# Tuning a nanobody against TnpV

The target is the TnpV protein from Emergencia sp. 1XD21-10, or possibly one domain of it. The site is a mostly helical surface that mixes charged and hydrophobic side chains.

Target sequence: MNKRKISGERRKRMDLQKEEISYRKMGNVYLPEFQEDSEELIMEETVGKYGMMRARFLYEEKGATYSSMNLQGTLLPHLKEVNQTAEEMREMLIQKRVEALGLSEEMKNENPIKWVSSMQQITMEVENAIERELITI

Starting nanobody: QVQLVESGGGLVQAGGSLRLSCAASGITDDILKMGWYRQAPGKERELVAGIRLKSGSTYYADSVKGRFTISRDNAKNTVYLQMNSLKPEDTAVYYCAALDLGELGYTYWGQGTQVTVSS

Predicted complex (target, then binder):
């Protein structure tokens, strides 16, 4: 009942990215376990960024799996495992690609625009791989 | 590419034990973790146990903690799942999986091995 309160600032930014999902009862329709901003912030602090992304995917796209894992008490352990794996994957893949492309402090100083764009591309590719392999499966 | 072959499944009485093996071949130097999943008829595939190859740390589903042990033999690129005190609810197809961080990160799966636990 009181769990349906929504913080305007943070929720609005996420809502602009996800609004096609339609998930809140206070003017939206949704979304039982994600209907309060404080509950999302607490979950992200508990399971991490990628754990929260996995939780949202399961809730929105695989609701039966979400409900089953929640009922069995296996949801939070699953989300924490996904987050730990994603963080390790992120660290290792970024390091490998930086080394493969020869991105160095010298290059950063000599051509900072190219360095930044290369790092942004690497980060995007790594985040896409994490989503493909760990989040949206 | 990584190729995974599972073995060791079969039929066993409740309370018994089985040991599953997963042999990894191909380019295995960049595997981040390996693990075992299972899928019972009509249910979703679920994580059973995993091992992180860099740190050696392991993790287990609550339902198997204390009964199953995952281990690794680096010399043979093989991961094992020792399953003790088996219960009928452990009946499933068990799959080995490896998260390989080659160029783009990809999960490879074995073909699965059937484990059946009878009362």
């Amino acid at each position: 009942m009181n769990k349906r309160k929504i913080s305007g600032e943070r929720r609005k930014r996420m809502d602009l990215q996800k609004e096609e999902i339609s998930y809140r009862k206070m003017g939206n329709v949704y979304l039982p376990e994600f209907q309060e901003d404080s509950e999302e912030l607490i979950m992200e602090e508990t399971v991490g960024k990628y754990g929260m992304m996995r939780a949202r995917f399961l809730y929105e796209e695989k609701g039966a799996t979400y409900s089953s894992m929640n009922l069995q008490g296996t949801l939070l352990p699953h989300l924490k495992e996904v987050n730990q794996t994603a963080e390790e994957m992120r660290e290792m893949l970024i390091q490998k690609r930086v080394e493969a492309l020869g991105l160095s402090e010298e290059m950063k100083n000599e051509n900072p625009i190219k360095w930044v764009s290369s790092m942004q591309q690497i980060t995007m590719e790594v985040e896409n791989a994490i989503e493909r392999e760990l989040i949206t499966i | 590419q990584v190729q995974l072959v599972e073995s060791g499944g079969g039929l066993v009485q409740a309370g018994g034990s089985l040991r599953l093996s997963c042999a990894a071949s191909g380019i295995t130097d960049d595997i981040l973790k390996m693990g075992w999943y299972r899928q019972a008829p009509g249910k979703e595939r679920e994580l059973v146990a995993g091992i992180r190859l860099k740190s050696g740390s392991t993790y287990y589903a609550d339902s198997v903690k204390g009964r199953f042990t995952i281990s690794r033999d680096n010399a043979k690129n093989t991961v094992y799942l020792q399953m003790n005190s088996l219960k009928p609810e452990d009946t499933a197809v068990y799959y080995c999986a490896a998260l390989d961080l080659g160029e783009l990160g990809y999960t490879y799966w074995g073909q699965g091995t059937q484990v059946t636990v009878s009362s």

Every structure and outcome here is computed, with nothing measured in a lab. Numbering is sequential along each chain, not by an antibody scheme. Each mutant is made from the running best, initially the starting nanobody.

## 1. L101F

Binder Leu101, in CDR3, rests against target Met89, Met92 and Leu93. Is L101F an upgrade?

Prediction: No, a large downgrade. The mutant has no reliable placement on the target, perhaps because this hydrophobic patch cannot fit a rigid ring.

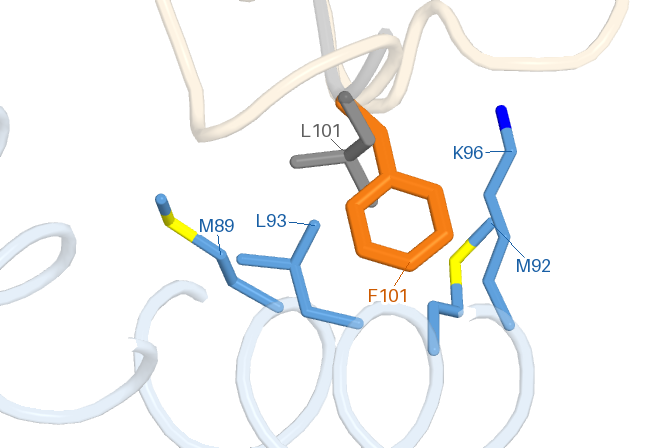
L101F beside target Met89, Met92 and Leu93, with the old side chain gray, the new one orange and target residues blue. Here and below, any dashes link polar atoms that lie close in one sampled model; only those that persist from model to model count as bonds in the text.

## 2. L104M+Y106N

In the binder's CDR3, Leu104 makes a backbone hydrogen bond to target Arg132, and Tyr106 grazes target Glu133. How would you rate L104M+Y106N for affinity?

Prediction: Positive, most likely, and this becomes the running best. Met104 lies against target Leu93, Arg97, Glu125 and Val126, while Asn106 still only grazes Glu133. Methionine's flexible reach is a plausible reason, though neither change is tested alone.

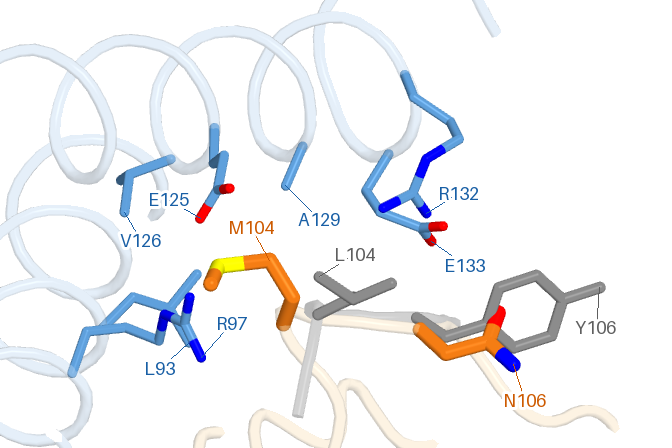
L104M+Y106N with target Leu93, Arg97, Glu125, Val126 and Glu133.

## 3. L99W

Binder Leu99, in CDR3, lightly brushes target Thr85, Met89 and Leu134. Could you say whether L99W favours binding?

Prediction: No, it is strongly unfavourable. No convincing complex emerges, which suggests that leucine's loose fit still leaves too little room for tryptophan.

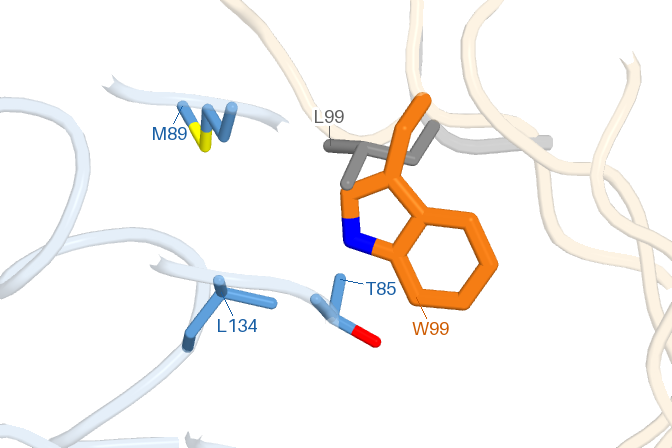
L99W near target Thr85, Met89 and Leu134.

## 4. G105A

Binder Gly105, in CDR3, makes a backbone hydrogen bond to target Arg132. Is G105A an upgrade?

Prediction: No, a downgrade. Ala105 keeps the bond, but binder Met104 loses its packing against target Arg97. In this design, the added methyl may nudge the loop.

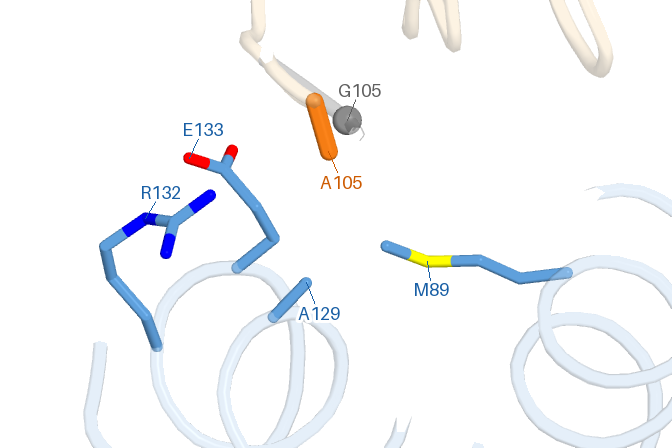
G105A near target Ala129, Arg132 and Glu133.

## 5. K33D+R52I

Binder Lys33 (CDR1) and Arg52 (CDR2) form salt bridges with target Glu81. Arg52 also pairs with target Glu88, hydrogen-bonds to Thr85 and leans on Gln84. Is K33D+R52I positive, negative or null for affinity?

Prediction: Strongly negative, most likely. The binder finds no dependable position. Removing positive charges and adding a carboxylate probably suits these glutamates poorly.

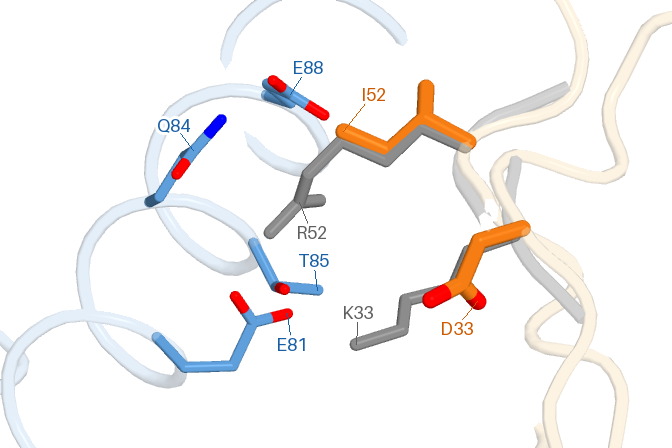
K33D+R52I overlaid on the earlier pose, with target Glu81, Gln84, Thr85 and Glu88.

## 6. Y59W+G102S

Binder Tyr59 (CDR2) sits against target Glu81, while binder Gly102 (CDR3) has no lasting contact. Would you call Y59W+G102S favourable for binding?

Prediction: Yes, favourable, and both changes join the running best. Trp59 covers target Pro77 as well as Glu81, and Ser102 just reaches target Lys96. The broader ring may help, but serine could also be shaping CDR3.

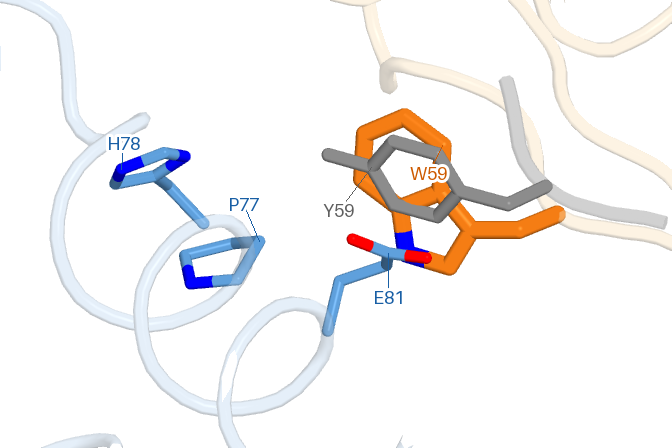
Y59W beside target Pro77, His78 and Glu81.

## 7. D30T

Binder Asp30, in CDR1, forms a salt bridge with target Lys96. Is D30T an upgrade?

Prediction: No, a large downgrade. Thr30 hardly meets Lys96, and losing the charge pair is the likely cost.

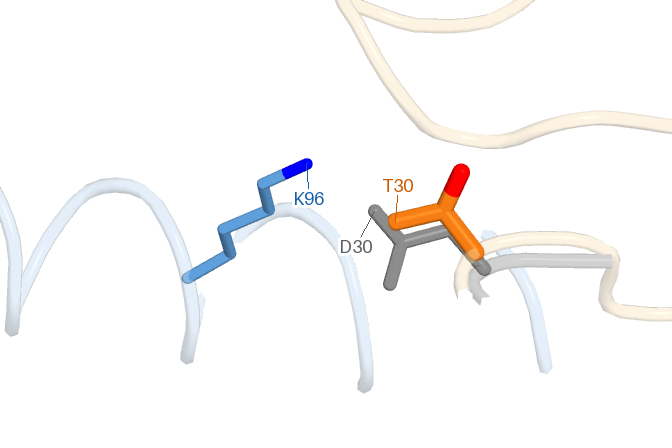
D30T opposite target Lys96.

## 8. G105A

With Trp59 and Ser102 in the binder, its Gly105 still makes a backbone hydrogen bond to target Arg132. How would you rate G105A for affinity?

Prediction: Positive, most likely, and Ala105 enters the running best. The bond persists, while binder Met104 trades target Glu125 for Ala129, a more hydrophobic partner. Since the same change hurts in mutant 4, its effect appears to depend on context, perhaps on nearby Ser102.

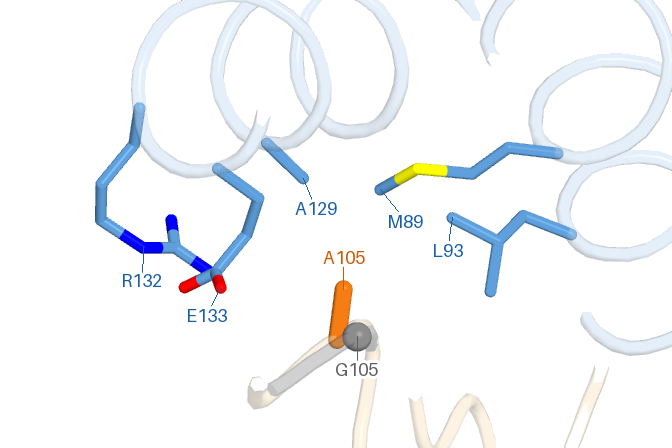
G105A with target Met89, Leu93, Ala129 and Arg132.

## 9. L32N+M104F

Binder Leu32 (CDR1) nestles against target Glu88 and Met89, and binder Met104 against target Leu93, Arg97, Val126 and Ala129. Could you say whether L32N+M104F favours binding?

Prediction: No, it is strongly unfavourable. No trustworthy arrangement emerges. A polar amide at 32, a bulky ring at 104, or both could spoil the hydrophobic fit.

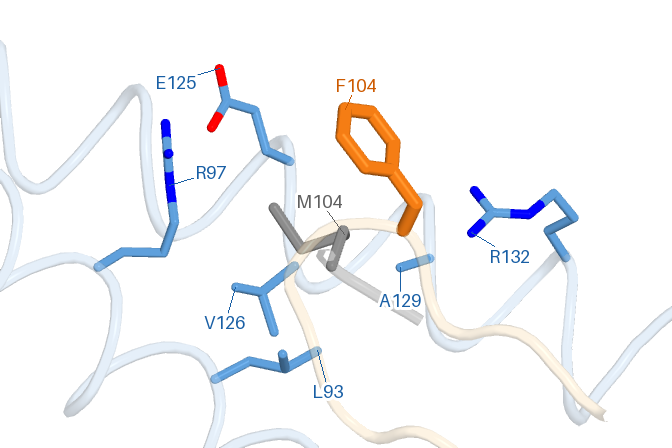
M104F overlaid on the earlier pose, with target Leu93, Arg97, Val126 and Ala129.

## 10. K33H

Binder Lys33 forms a salt bridge with target Glu81, and both touches and hydrogen-bonds to target Thr85. Is K33H an upgrade?

Prediction: No, a large downgrade. His33 only skims those residues, the binder shifts, and its framework Leu47 loses contact with Glu81. Histidine, shorter and mostly neutral, probably cannot replace lysine's reach and charge.

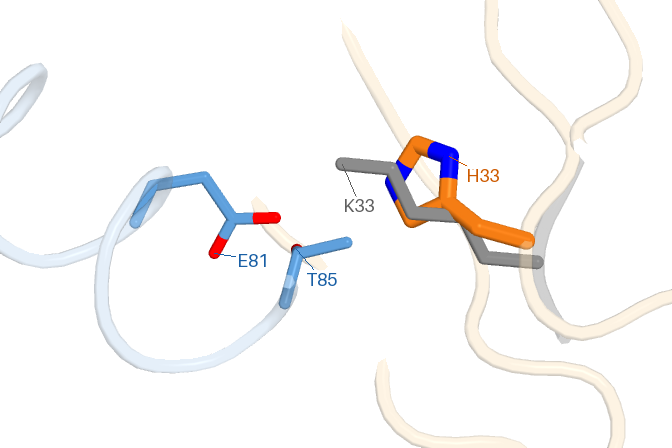
K33H facing target Glu81 and Thr85.

## 11. D30S+N106Y

Binder Asp30 pairs with target Lys96, and binder Asn106 brushes target Glu133. Is D30S+N106Y positive, negative or null for affinity?

Prediction: Negative, most likely. Ser30 hydrogen-bonds to Lys96, Tyr106 stays marginal, and the binder's framework Glu44 stops packing against target Lys62. As with D30T, the missing charge is the likely cause, though the second change may contribute.

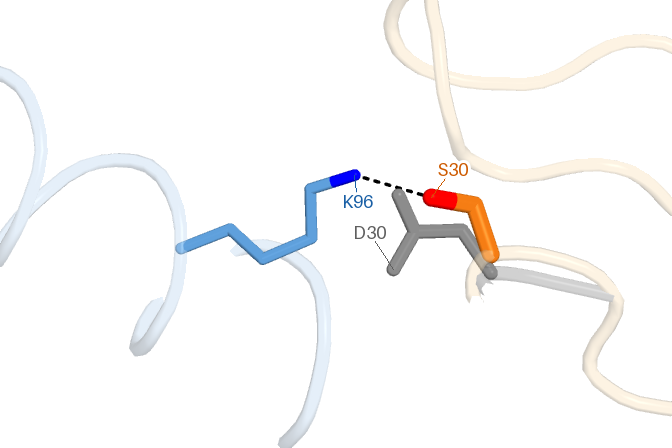
D30S beside target Lys96.

## 12. L32F

Binder Leu32 rests on target Glu88 and Met89. Would you call L32F favourable for binding?

Prediction: No, unfavourable. Phe32 keeps Glu88 but swaps Met89 for target Met92. Other contacts come and go, with binder Lys33 no longer packing against target Thr85. The larger ring seems to unsettle its neighbours.

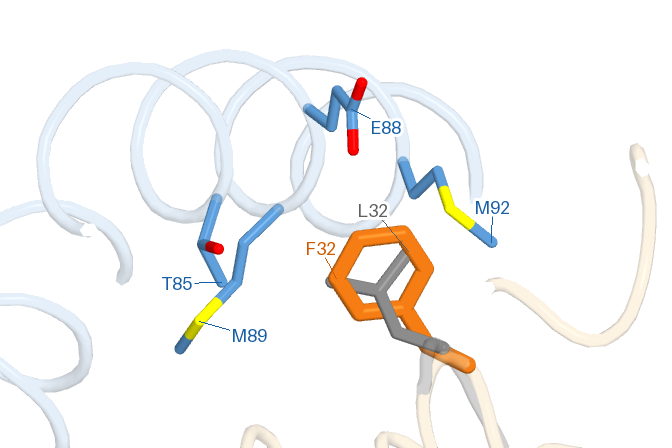
L32F among target Thr85, Glu88, Met89 and Met92.

## 13. R52N+W59R

Binder Arg52 bridges target Glu81 and Glu88 and hydrogen-bonds to Thr85, while binder Trp59 lies against Glu81. Is R52N+W59R an upgrade?

Prediction: No, a large downgrade. Asn52 hydrogen-bonds to Glu88, and Arg59 settles against target His78. Despite new contacts elsewhere, binder Lys33 loses its bonds to Glu81 and Thr85. An arginine at 59 apparently cannot stand in for one at 52.

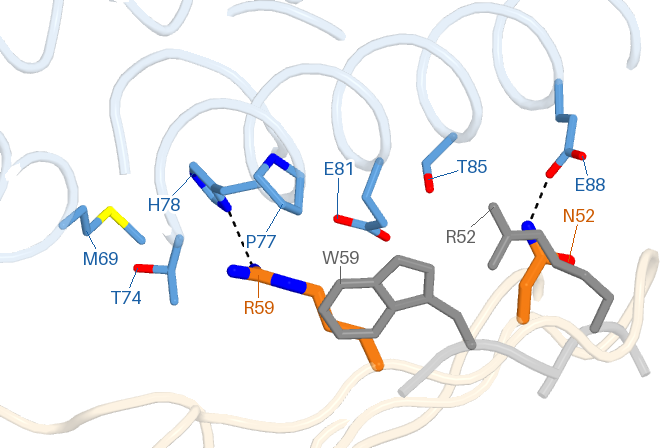
R52N+W59R with target His78, Glu81, Thr85 and Glu88.

## 14. L32D

Binder Leu32 lays its nonpolar side chain against target Glu88 and Met89. How would you rate L32D for affinity?

Prediction: Strongly negative, most likely. The mutant cannot be placed with confidence. Aspartate presumably gives up hydrophobic packing while bringing a repelling charge toward Glu88.

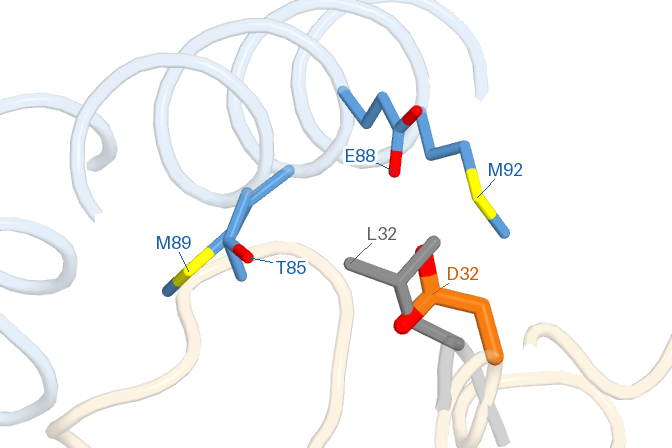
L32D overlaid on the earlier pose, with target Thr85, Glu88, Met89 and Met92.

## 15. D30E+L32I

In the binder's CDR1, Asp30 pairs with target Lys96, and Leu32 contacts target Glu88 and Met89. Could you say whether D30E+L32I favours binding?

Prediction: No, it is strongly unfavourable. Glu30 keeps the salt bridge, Ile32 adds target Met92, and CDR3 gains backbone hydrogen bonds to Lys96. Binder Lys33 does lose packing against target Thr85, but the contacts do not explain so large a drop.

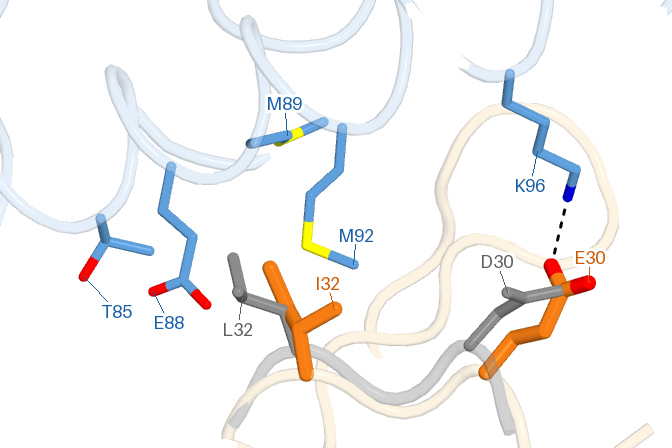
D30E+L32I near target Glu88, Met89, Met92 and Lys96.

## 16. R52Y

Binder Arg52 forms salt bridges with target Glu81 and Glu88 and a hydrogen bond with Thr85. Is R52Y an upgrade?

Prediction: No, a large downgrade. Tyr52 merely rests on Thr85. The binder shifts, and its Lys33 leaves Glu81 for target Leu134 and the backbone of Glu133. This suggests that arginine's charge helps hold the whole binder in register.

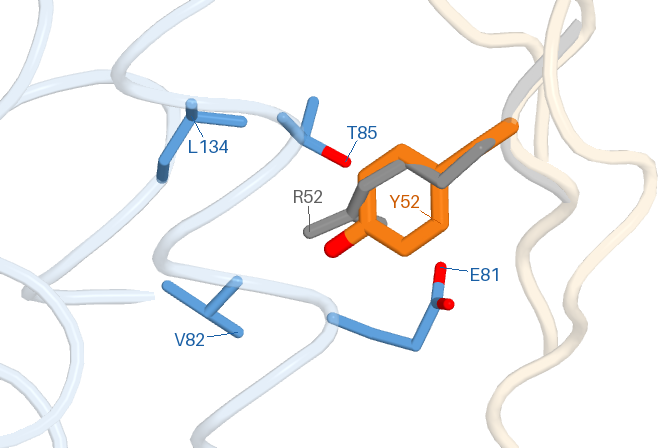
R52Y with the earlier binder overlaid on the new pose, beside target Glu81, Thr85 and Leu134.

## 17. K33F+R52V

Binder Lys33 and Arg52 both bond to target Glu81 and Thr85, with Arg52 also reaching Glu88. Is K33F+R52V positive, negative or null for affinity?

Prediction: Strongly negative, most likely. No credible complex appears, probably because these nonpolar side chains offer the acidic patch neither charge nor hydrogen bonds.

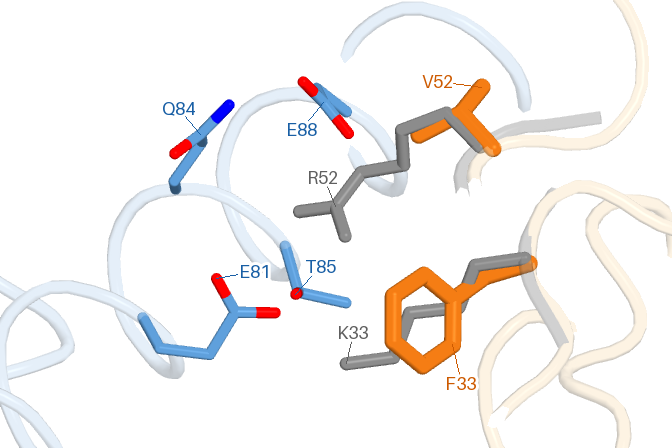
K33F+R52V overlaid on the earlier pose, with target Glu81, Gln84, Thr85 and Glu88.

## 18. L99G+S102T

Binder Leu99 only skims target Thr85, Met89 and Leu134, as binder Ser102 does target Lys96. Would you call L99G+S102T favourable for binding?

Prediction: No, strongly unfavourable. The binder's placement becomes uncertain, which such faint contacts do not explain. Glycine might loosen CDR3, or branched threonine might distort it.

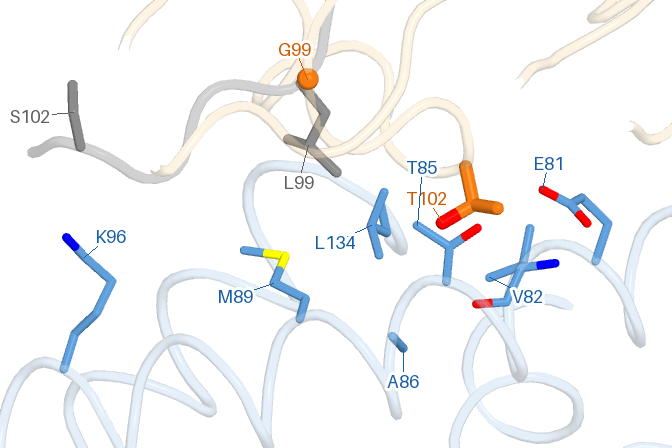
L99G+S102T overlaid on the earlier pose, with target Thr85, Met89, Lys96 and Leu134.

## What this target wants

The overall best is mutant 8, which carries Y59W+G102S+L104M+G105A+Y106N. It is predicted to be far better than the start, with a confidently modelled interface.

Final nanobody: QVQLVESGGGLVQAGGSLRLSCAASGITDDILKMGWYRQAPGKERELVAGIRLKSGSTWYADSVKGRFTISRDNAKNTVYLQMNSLKPEDTAVYYCAALDLSEMANTYWGQGTQVTVSS

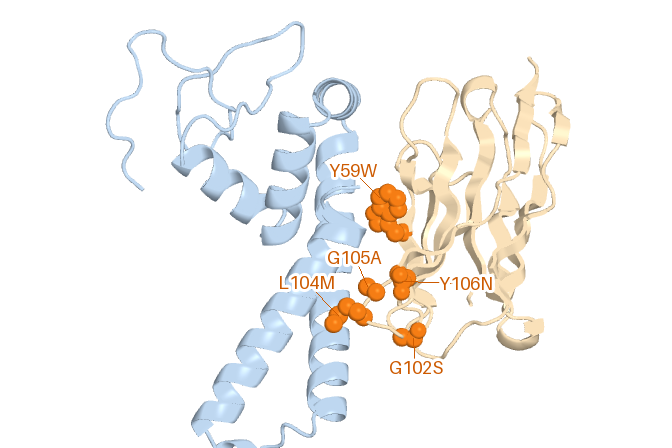
The final complex, with the target pale blue, the binder pale orange and side chains that differ from the start as orange spheres.

The predictions favour long, positive side chains at binder positions 33 and 52, facing target Glu81, Thr85 and Glu88, and an aspartate at binder position 30, opposite target Lys96. A neutral or mostly neutral replacement at any one of these is costly. In the final model, binder Glu44 also pairs with target Lys62.

For the hydrophobic surface, they favour non-aromatic side chains: binder Leu32 on target Met89, binder Leu101 on target Met89, Met92 and Leu93, and binder Met104 on target Leu93, Val126 and Ala129. A ring is welcome at binder Trp59, over target Glu81, although it and Met104 each arrive with a second change. Binder Ala105 and Thr107 supply backbone hydrogen bonds to target Arg132 and Glu133, with alanine helping only in the design that carries Trp59 and Ser102.

The predictions argue against aromatic bulk at binder positions 32, 99 and 101, and against an acid at 32. They also favour keeping the lightly contacting Leu99, and treating even conservative changes in CDR1 with caution, since more contacts need not mean a better design.